Shaping a minibinder against CheZ

The starting design is an 85-residue minibinder that lays its second and third helices against the helices of its target, the chemotaxis protein CheZ from Acidithiobacillus.

Target: MTSGSSGDLLGGTENLLREGLRRLGASAELSGAHQPLREALELTGKQTLATIAYVEHGQALLRDLRQGNIPADSAYDELEAVFRQIVASQQGQDLAGQRLQQALALLQMVEHRIRLLLADAGVAAPTDVNDTQADTVAMGQDDVDAILRDLGI

Starting design: SSSKEVKKAAKELKKVVKDPTSSLKDIRKAYIKLRKAQEKEIDESFKEIDKLLKSGKVTPLEAILMIIKVWKNTLINIAQVHAIL

The binder's second helix runs along the target from A33 to Q59. Its third reaches that stretch too, along with the target's L17 to L24 and Q93 to L118. Structures are computed, and each change's effect is inferred from those models, with nothing measured. Changes are always in the binder, and each variant is built on the baseline, the best design so far.

Can I42L+L65Y+I78Q out-bind the starting design? No, it is predicted to fall short. Position 42 loses hold of target L37 and R38, Y65 trades target E111 and R115 for L118, and Q78 keeps target L41 but leaves T44. The binder shifts, and its Y31 loses a hydrogen bond to target T48. A new salt bridge from K69 to target E111 apparently cannot compensate.

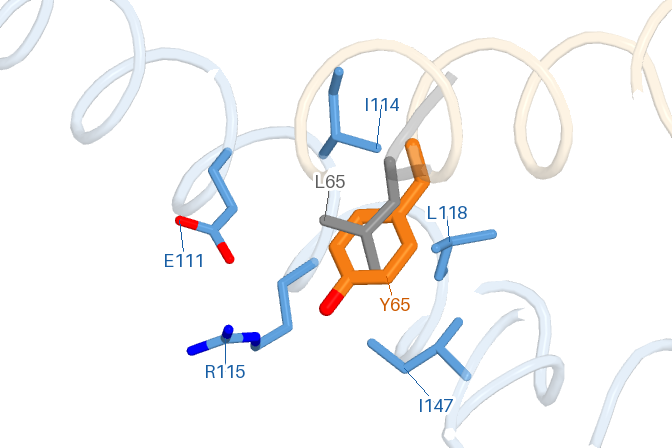
L65Y near target E111, I114, R115 and L118, with the old side chain gray, the new one orange and target residues blue. Throughout, dashed lines are the polar contacts of just the one model drawn; the discussion ignores those that don't recur across predictions.

In what direction, if any, would R28Q+K72P+I78G move predicted binding? Sharply downward. No reliable placement emerges. The changes remove the charges that paired with target E56 and E111, and the side chain resting on target L41 and T44. Proline and glycine may also destabilize the third helix.

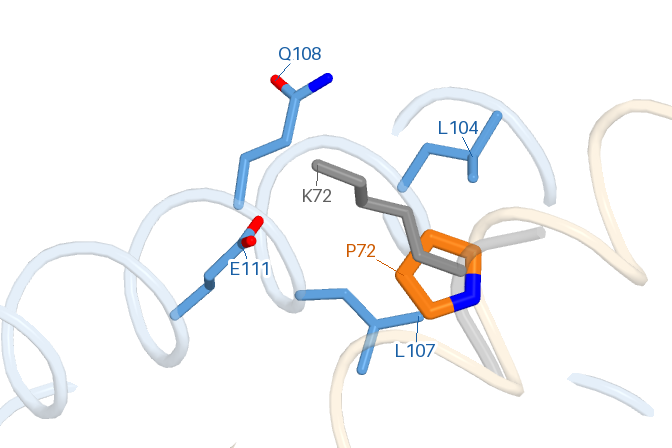
K72P, overlaid on the baseline pose, near target L104, L107 and E111.

Where does F46L+L85V stand in predicted binding? Far behind the baseline. Binder F46 lay against target A33 and H34, whereas L46 meets target T13 in a shifted pose. V85 sits closer against target T48, but binder Y31 loses its hydrogen bond there. The aromatic ring may help hold the binder in register.

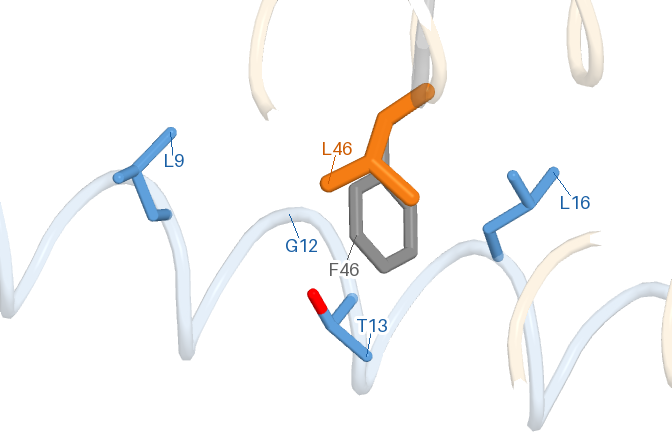
F46L, with the binders overlaid, near target L9, T13 and L16.

Any binding penalty from I27Y+E39Q+D43Q? Yes, a penalty is predicted. Y27 gains packing on target I52, but the neutral glutamines give up both salt bridges to target R38, and D43's hydrogen bond to target H34 goes too. Binder I42 also leaves target L37 and R38, suggesting that this whole stretch loosens.

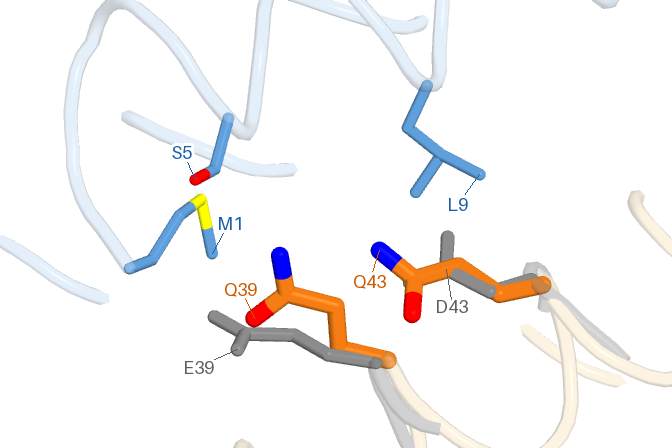
E39Q+D43Q, with the binders overlaid, near target M1, S5 and L9.

Is I42K+H82Y expected to enhance or reduce affinity? To reduce it greatly. The model finds no convincing arrangement. Lysine brings positive charge to where isoleucine touched target L37 and the positive R38, a plausible mismatch, though the larger ring at 82, where histidine met target Q93, could also contribute.

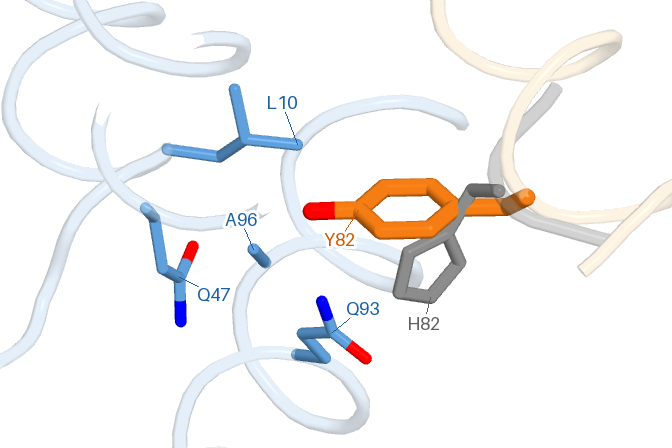
H82Y, overlaid on the baseline pose, near target Q93 and A96.

Should L24V+L85I be considered a gain-of-binding variant? No, it loses binding in the prediction. V24 still meets target V55, E56 and Q59, and I85 only grazes target T48, as leucine did, so the local contacts explain little. Farther off, binder E39 and I42 lose contact with target R38.

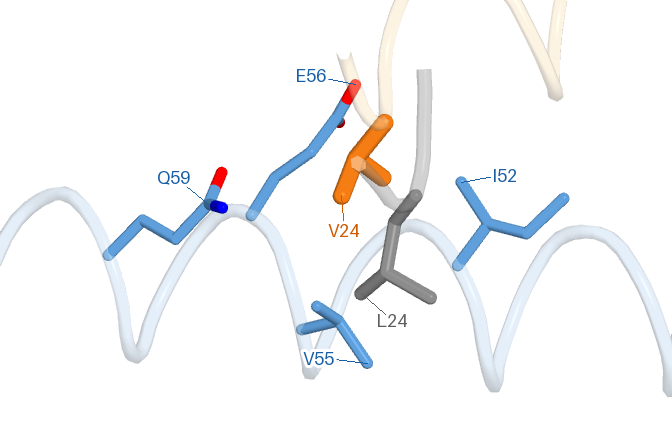
L24V near target V55, E56 and Q59.

Can L24N+Y31N+I78L beat the baseline? No, its predicted binding is weaker. N24 forms a hydrogen bond to target Q59 but leaves V55. The small N31 loses tyrosine's packing on target G45 and L49 and its hydrogen bond to T48, while L78 lets go of target L41. Reduced hydrophobic coverage is a likely cost.

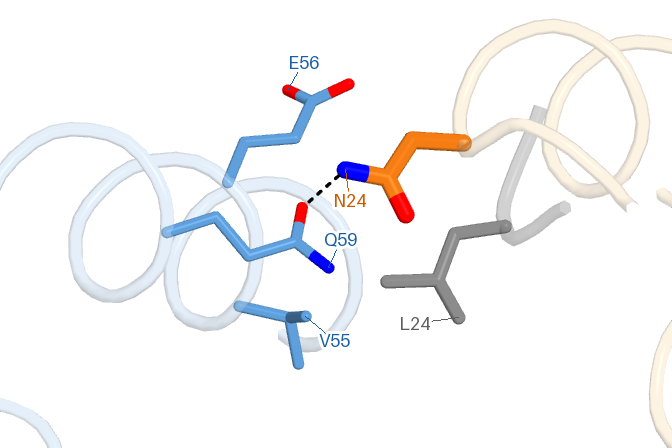
L24N near target V55, E56 and Q59.

Which way, if any, would I27L+I42D+I49M move predicted binding? Downward. L27 and M49 settle more firmly on target I52 and L30, respectively. D42 makes a hydrogen bond to target H34 but gives up isoleucine's packing on L37 and R38. Even with arginine nearby, a hydrophobic side chain may suit this site better than an acid.

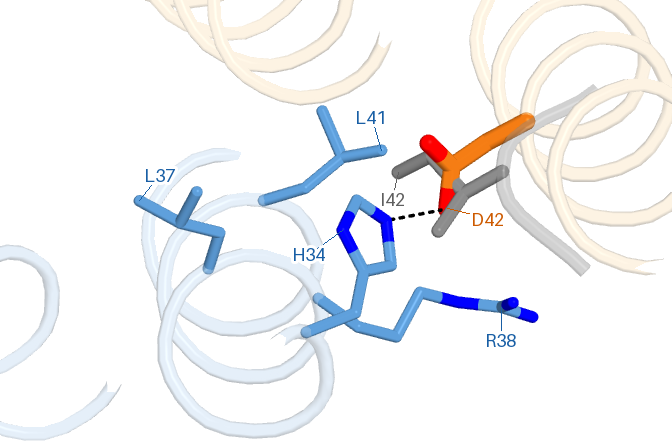
I42D near target H34, L37 and R38.

How does L24V+F46L+W71L compare in modelled binding? It is far behind, with no trustworthy pose. All three side chains shrink, including the tryptophan that spanned target L17, A33, L37 and L107. L24V and F46L have each appeared in a weaker variant already, so the loss cannot be pinned on W71L.

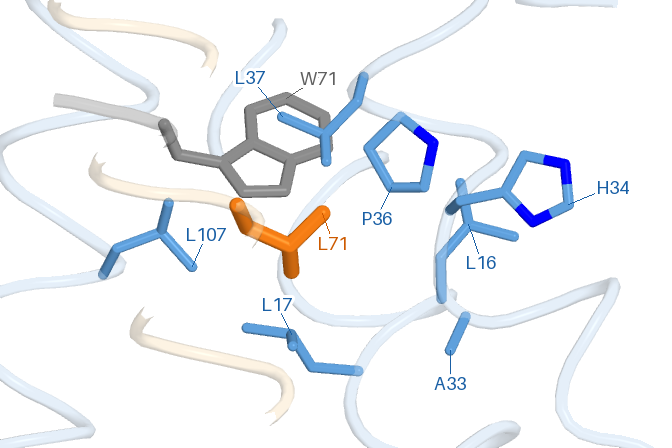
W71L near target L17, A33, L37 and L107.

Does L24I+Q38M carry a binding penalty? None; the prediction is a bonus, and this becomes the baseline. I24 keeps target V55, E56 and Q59 and adds I52. M38 rests on target L41 as glutamine did, but offers that leucine a nonpolar partner. Binder I78 also gains target L100. Better hydrophobic matching probably helps, though either change could be responsible.

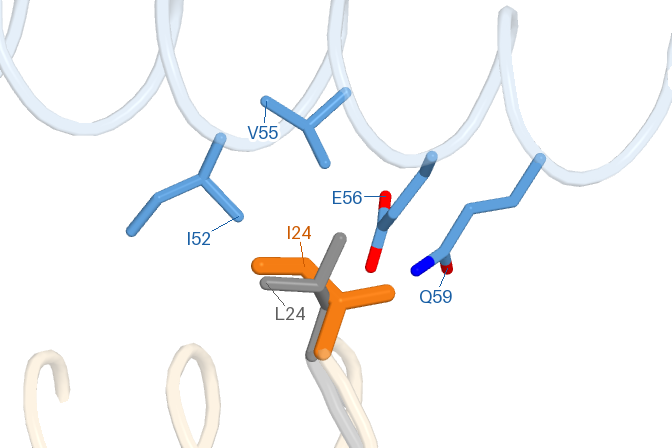
L24I near target I52, V55, E56 and Q59.

Is L53A+K69R expected to raise or lower affinity? Neither, so the baseline stays. A53 retains little of leucine's contact with target L30, although binder A63 now touches it. R69 gains a salt bridge to target E111 but, like lysine, sits near the positive R115. Gains and losses may cancel.

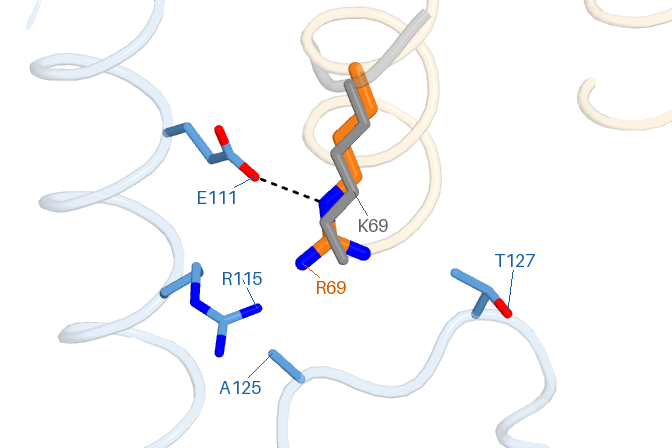
K69R near target E111 and R115.

Does R35H+E62D count as a predicted gain of binding? No, it is about neutral and is not kept. H35 leans on target L41, replacing arginine's hydrogen bond to that backbone and its contact with G45. The shorter D62 hardly reaches target L118. Neither original side chain seems essential.

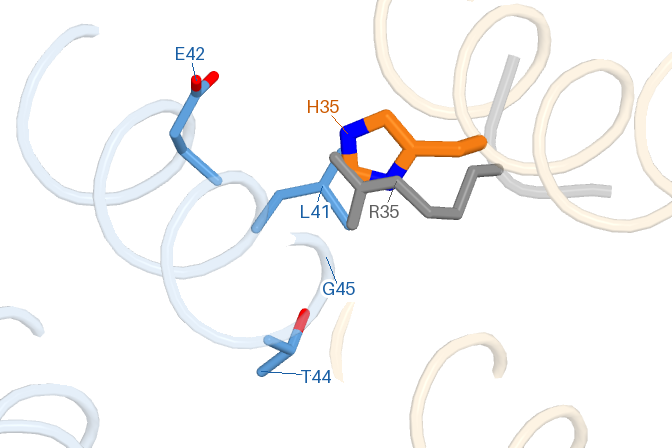
R35H near target L41 and G45.

Can F46T+I67L+L75Y out-bind the baseline? No, it is predicted to fall far short. T46 keeps target H34 but loses A33, and L67 only brushes target L24 and L30. The bulky Y75 leaves target L104 and reaches T13, L17 and L37. The binder shifts and loses hydrogen bonds to target H34 and the A33 backbone, so the wider reach may come at the expense of fit.

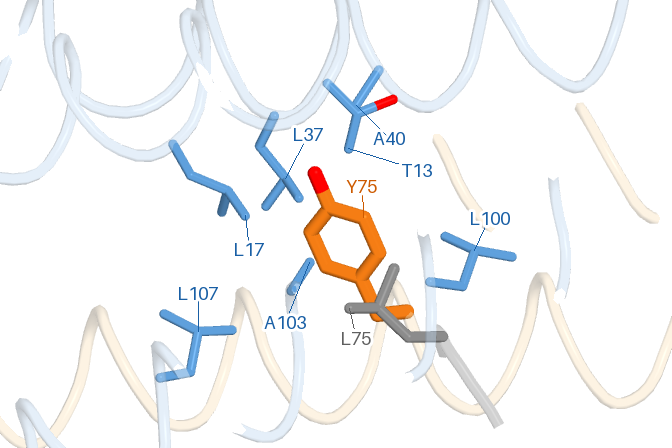
L75Y near target T13, L17, L37, L100 and L107.

Where would I24W+L65M send predicted binding? Nowhere much, and the baseline stands. W24 still covers target I52, V55 and Q59, dropping E56. M65 keeps leucine's partners, target E111, I114, R115 and L118. Both sites appear to accept other sizeable hydrophobic side chains.

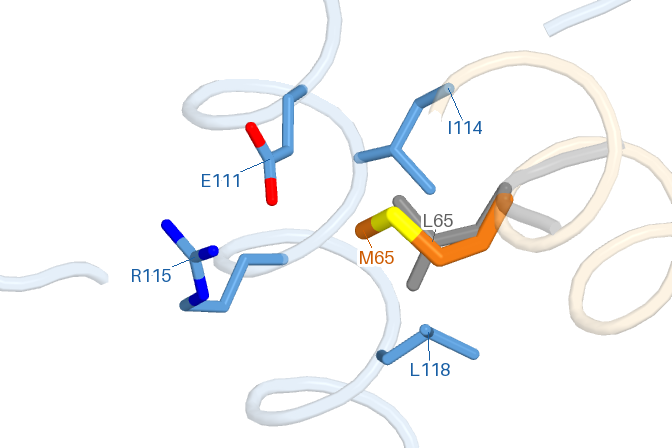
L65M near target E111, I114, R115 and L118.

Where does E39R+K69M+V70I stand in predicted binding? Level with the baseline, which remains. R39 turns a salt bridge with target R38 into a meeting of like charges, while M69 removes such a meeting with target R115. I70, like valine, scarcely touches target L37. The charge effects may offset each other, or both may be small.

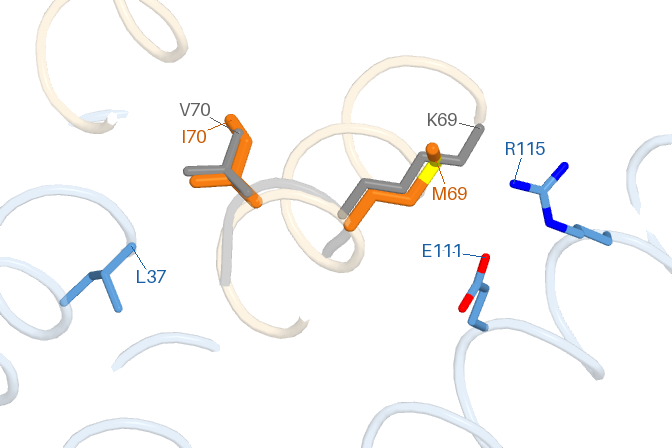
K69M+V70I near target L37, E111 and R115.

Any binding cost from R35H+W71V? None is predicted, and no bonus either, so it is not adopted. H35 again rests on target L41. V71 keeps target L107 and finds L16, but loses L37 and A33, including the backbone hydrogen bond. Binder F46 and I64 pick up target L30 and L21, respectively, which may compensate. Despite its broad reach, the tryptophan looks replaceable here.

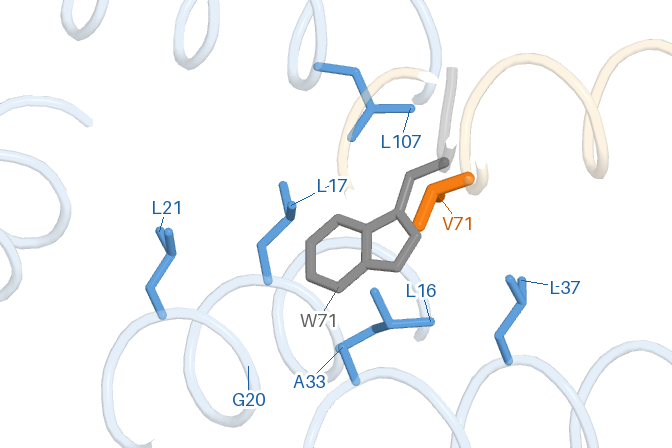
W71V near target L16, A33, L37 and L107.

Is I68S+K72L expected to strengthen or weaken affinity? To weaken it. The small, polar S68 largely abandons isoleucine's packing on target L107, V110 and E111. L72 finds target L104 but cannot replace lysine's salt bridge to E111. Either loss could account for the decline.

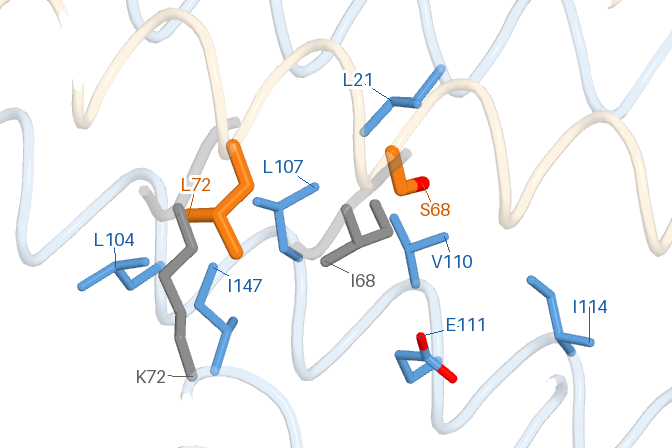
I68S+K72L near target L104, L107, V110 and E111.

Should T59S+M66L+V70W be considered a gain-of-binding variant? Yes, it gains predicted binding and is carried forward as the baseline. Positions 59 and 66 have no lasting target contact before or after. W70, however, spreads over target A33, H34 and L37, where valine only grazed L37. That added coverage is the likeliest cause, though it is not tested alone. The gain comes despite binder E39 losing its salt bridge and D43 its hydrogen bond.

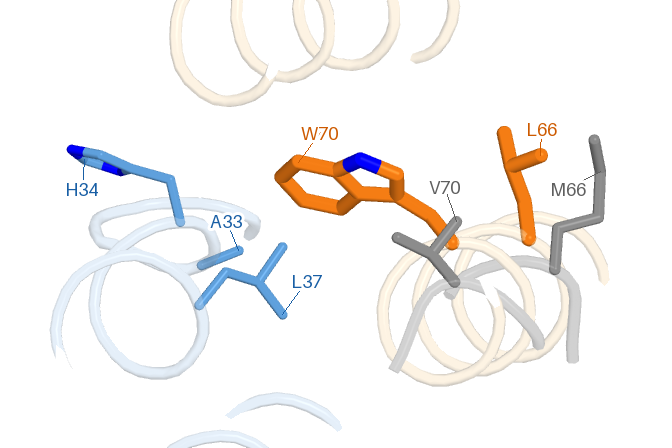
V70W+M66L, with target A33, H34 and L37.

Can E48T+I64F outdo the baseline? No, its predicted binding is far weaker. Position 48 makes no consistent target contact either way. F64 keeps isoleucine's partner, target L24, and adds L21, V110, I114 and V144. These contacts do not explain the drop, though crowding by the ring or a less stable helix with threonine is possible.

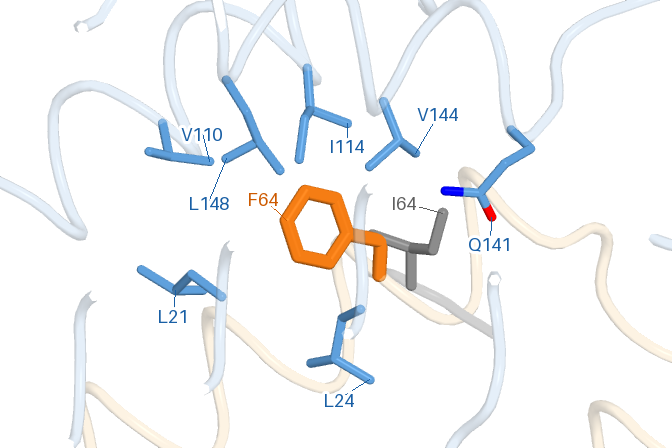
I64F near target L21, L24, V110, I114 and V144.

The best design overall carries L24I+Q38M+T59S+M66L+V70W. It has a confidently modelled interface and is predicted to bind far better than the start.

Final design: SSSKEVKKAAKELKKVVKDPTSSIKDIRKAYIKLRKAMEKEIDESFKEIDKLLKSGKVSPLEAILLIIKWWKNTLINIAQVHAIL

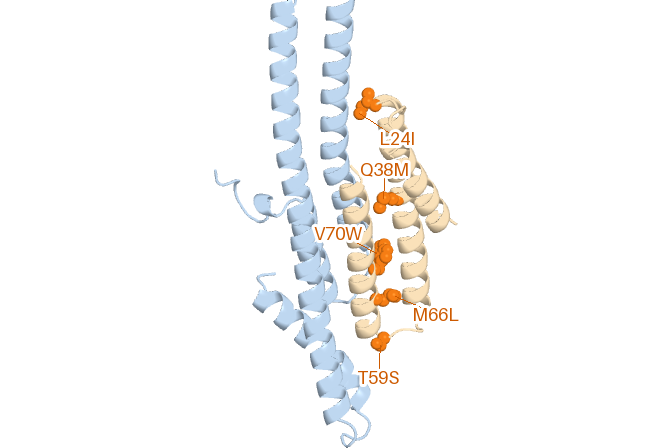
The final complex, with the target pale blue, the binder pale orange and side chains that differ from the start as orange spheres.

What does this target want from a binder? The predictions favor hydrophobic coverage along both helices, although changes came in groups and individual preferences are inferences. On the second helix, that means isoleucine or another sizeable hydrophobe at 24 against target I52 and V55, tyrosine at 31 by target T48 and L49, methionine at 38 on target L41, isoleucine at 42 on target L37, and phenylalanine at 46 by target L30 and H34.

On the third, they favor tryptophan at 70 over target A33, H34 and L37, with aliphatic side chains at 64, 67, 68, 75 and 78 meeting the target's leucines. The best model also keeps salt bridges from binder R28, D43 and K72 to target E56, R38 and E111, respectively. Binder positions 35, 39, 65, 69 and even 71 allow some substitution.

The predictions argue against charge at 42, smaller side chains at 46, small polar ones at 31 or 68, aromatic bulk at 64 or 75, and proline or glycine within the third helix. Extra contacts alone do not guarantee better predicted binding.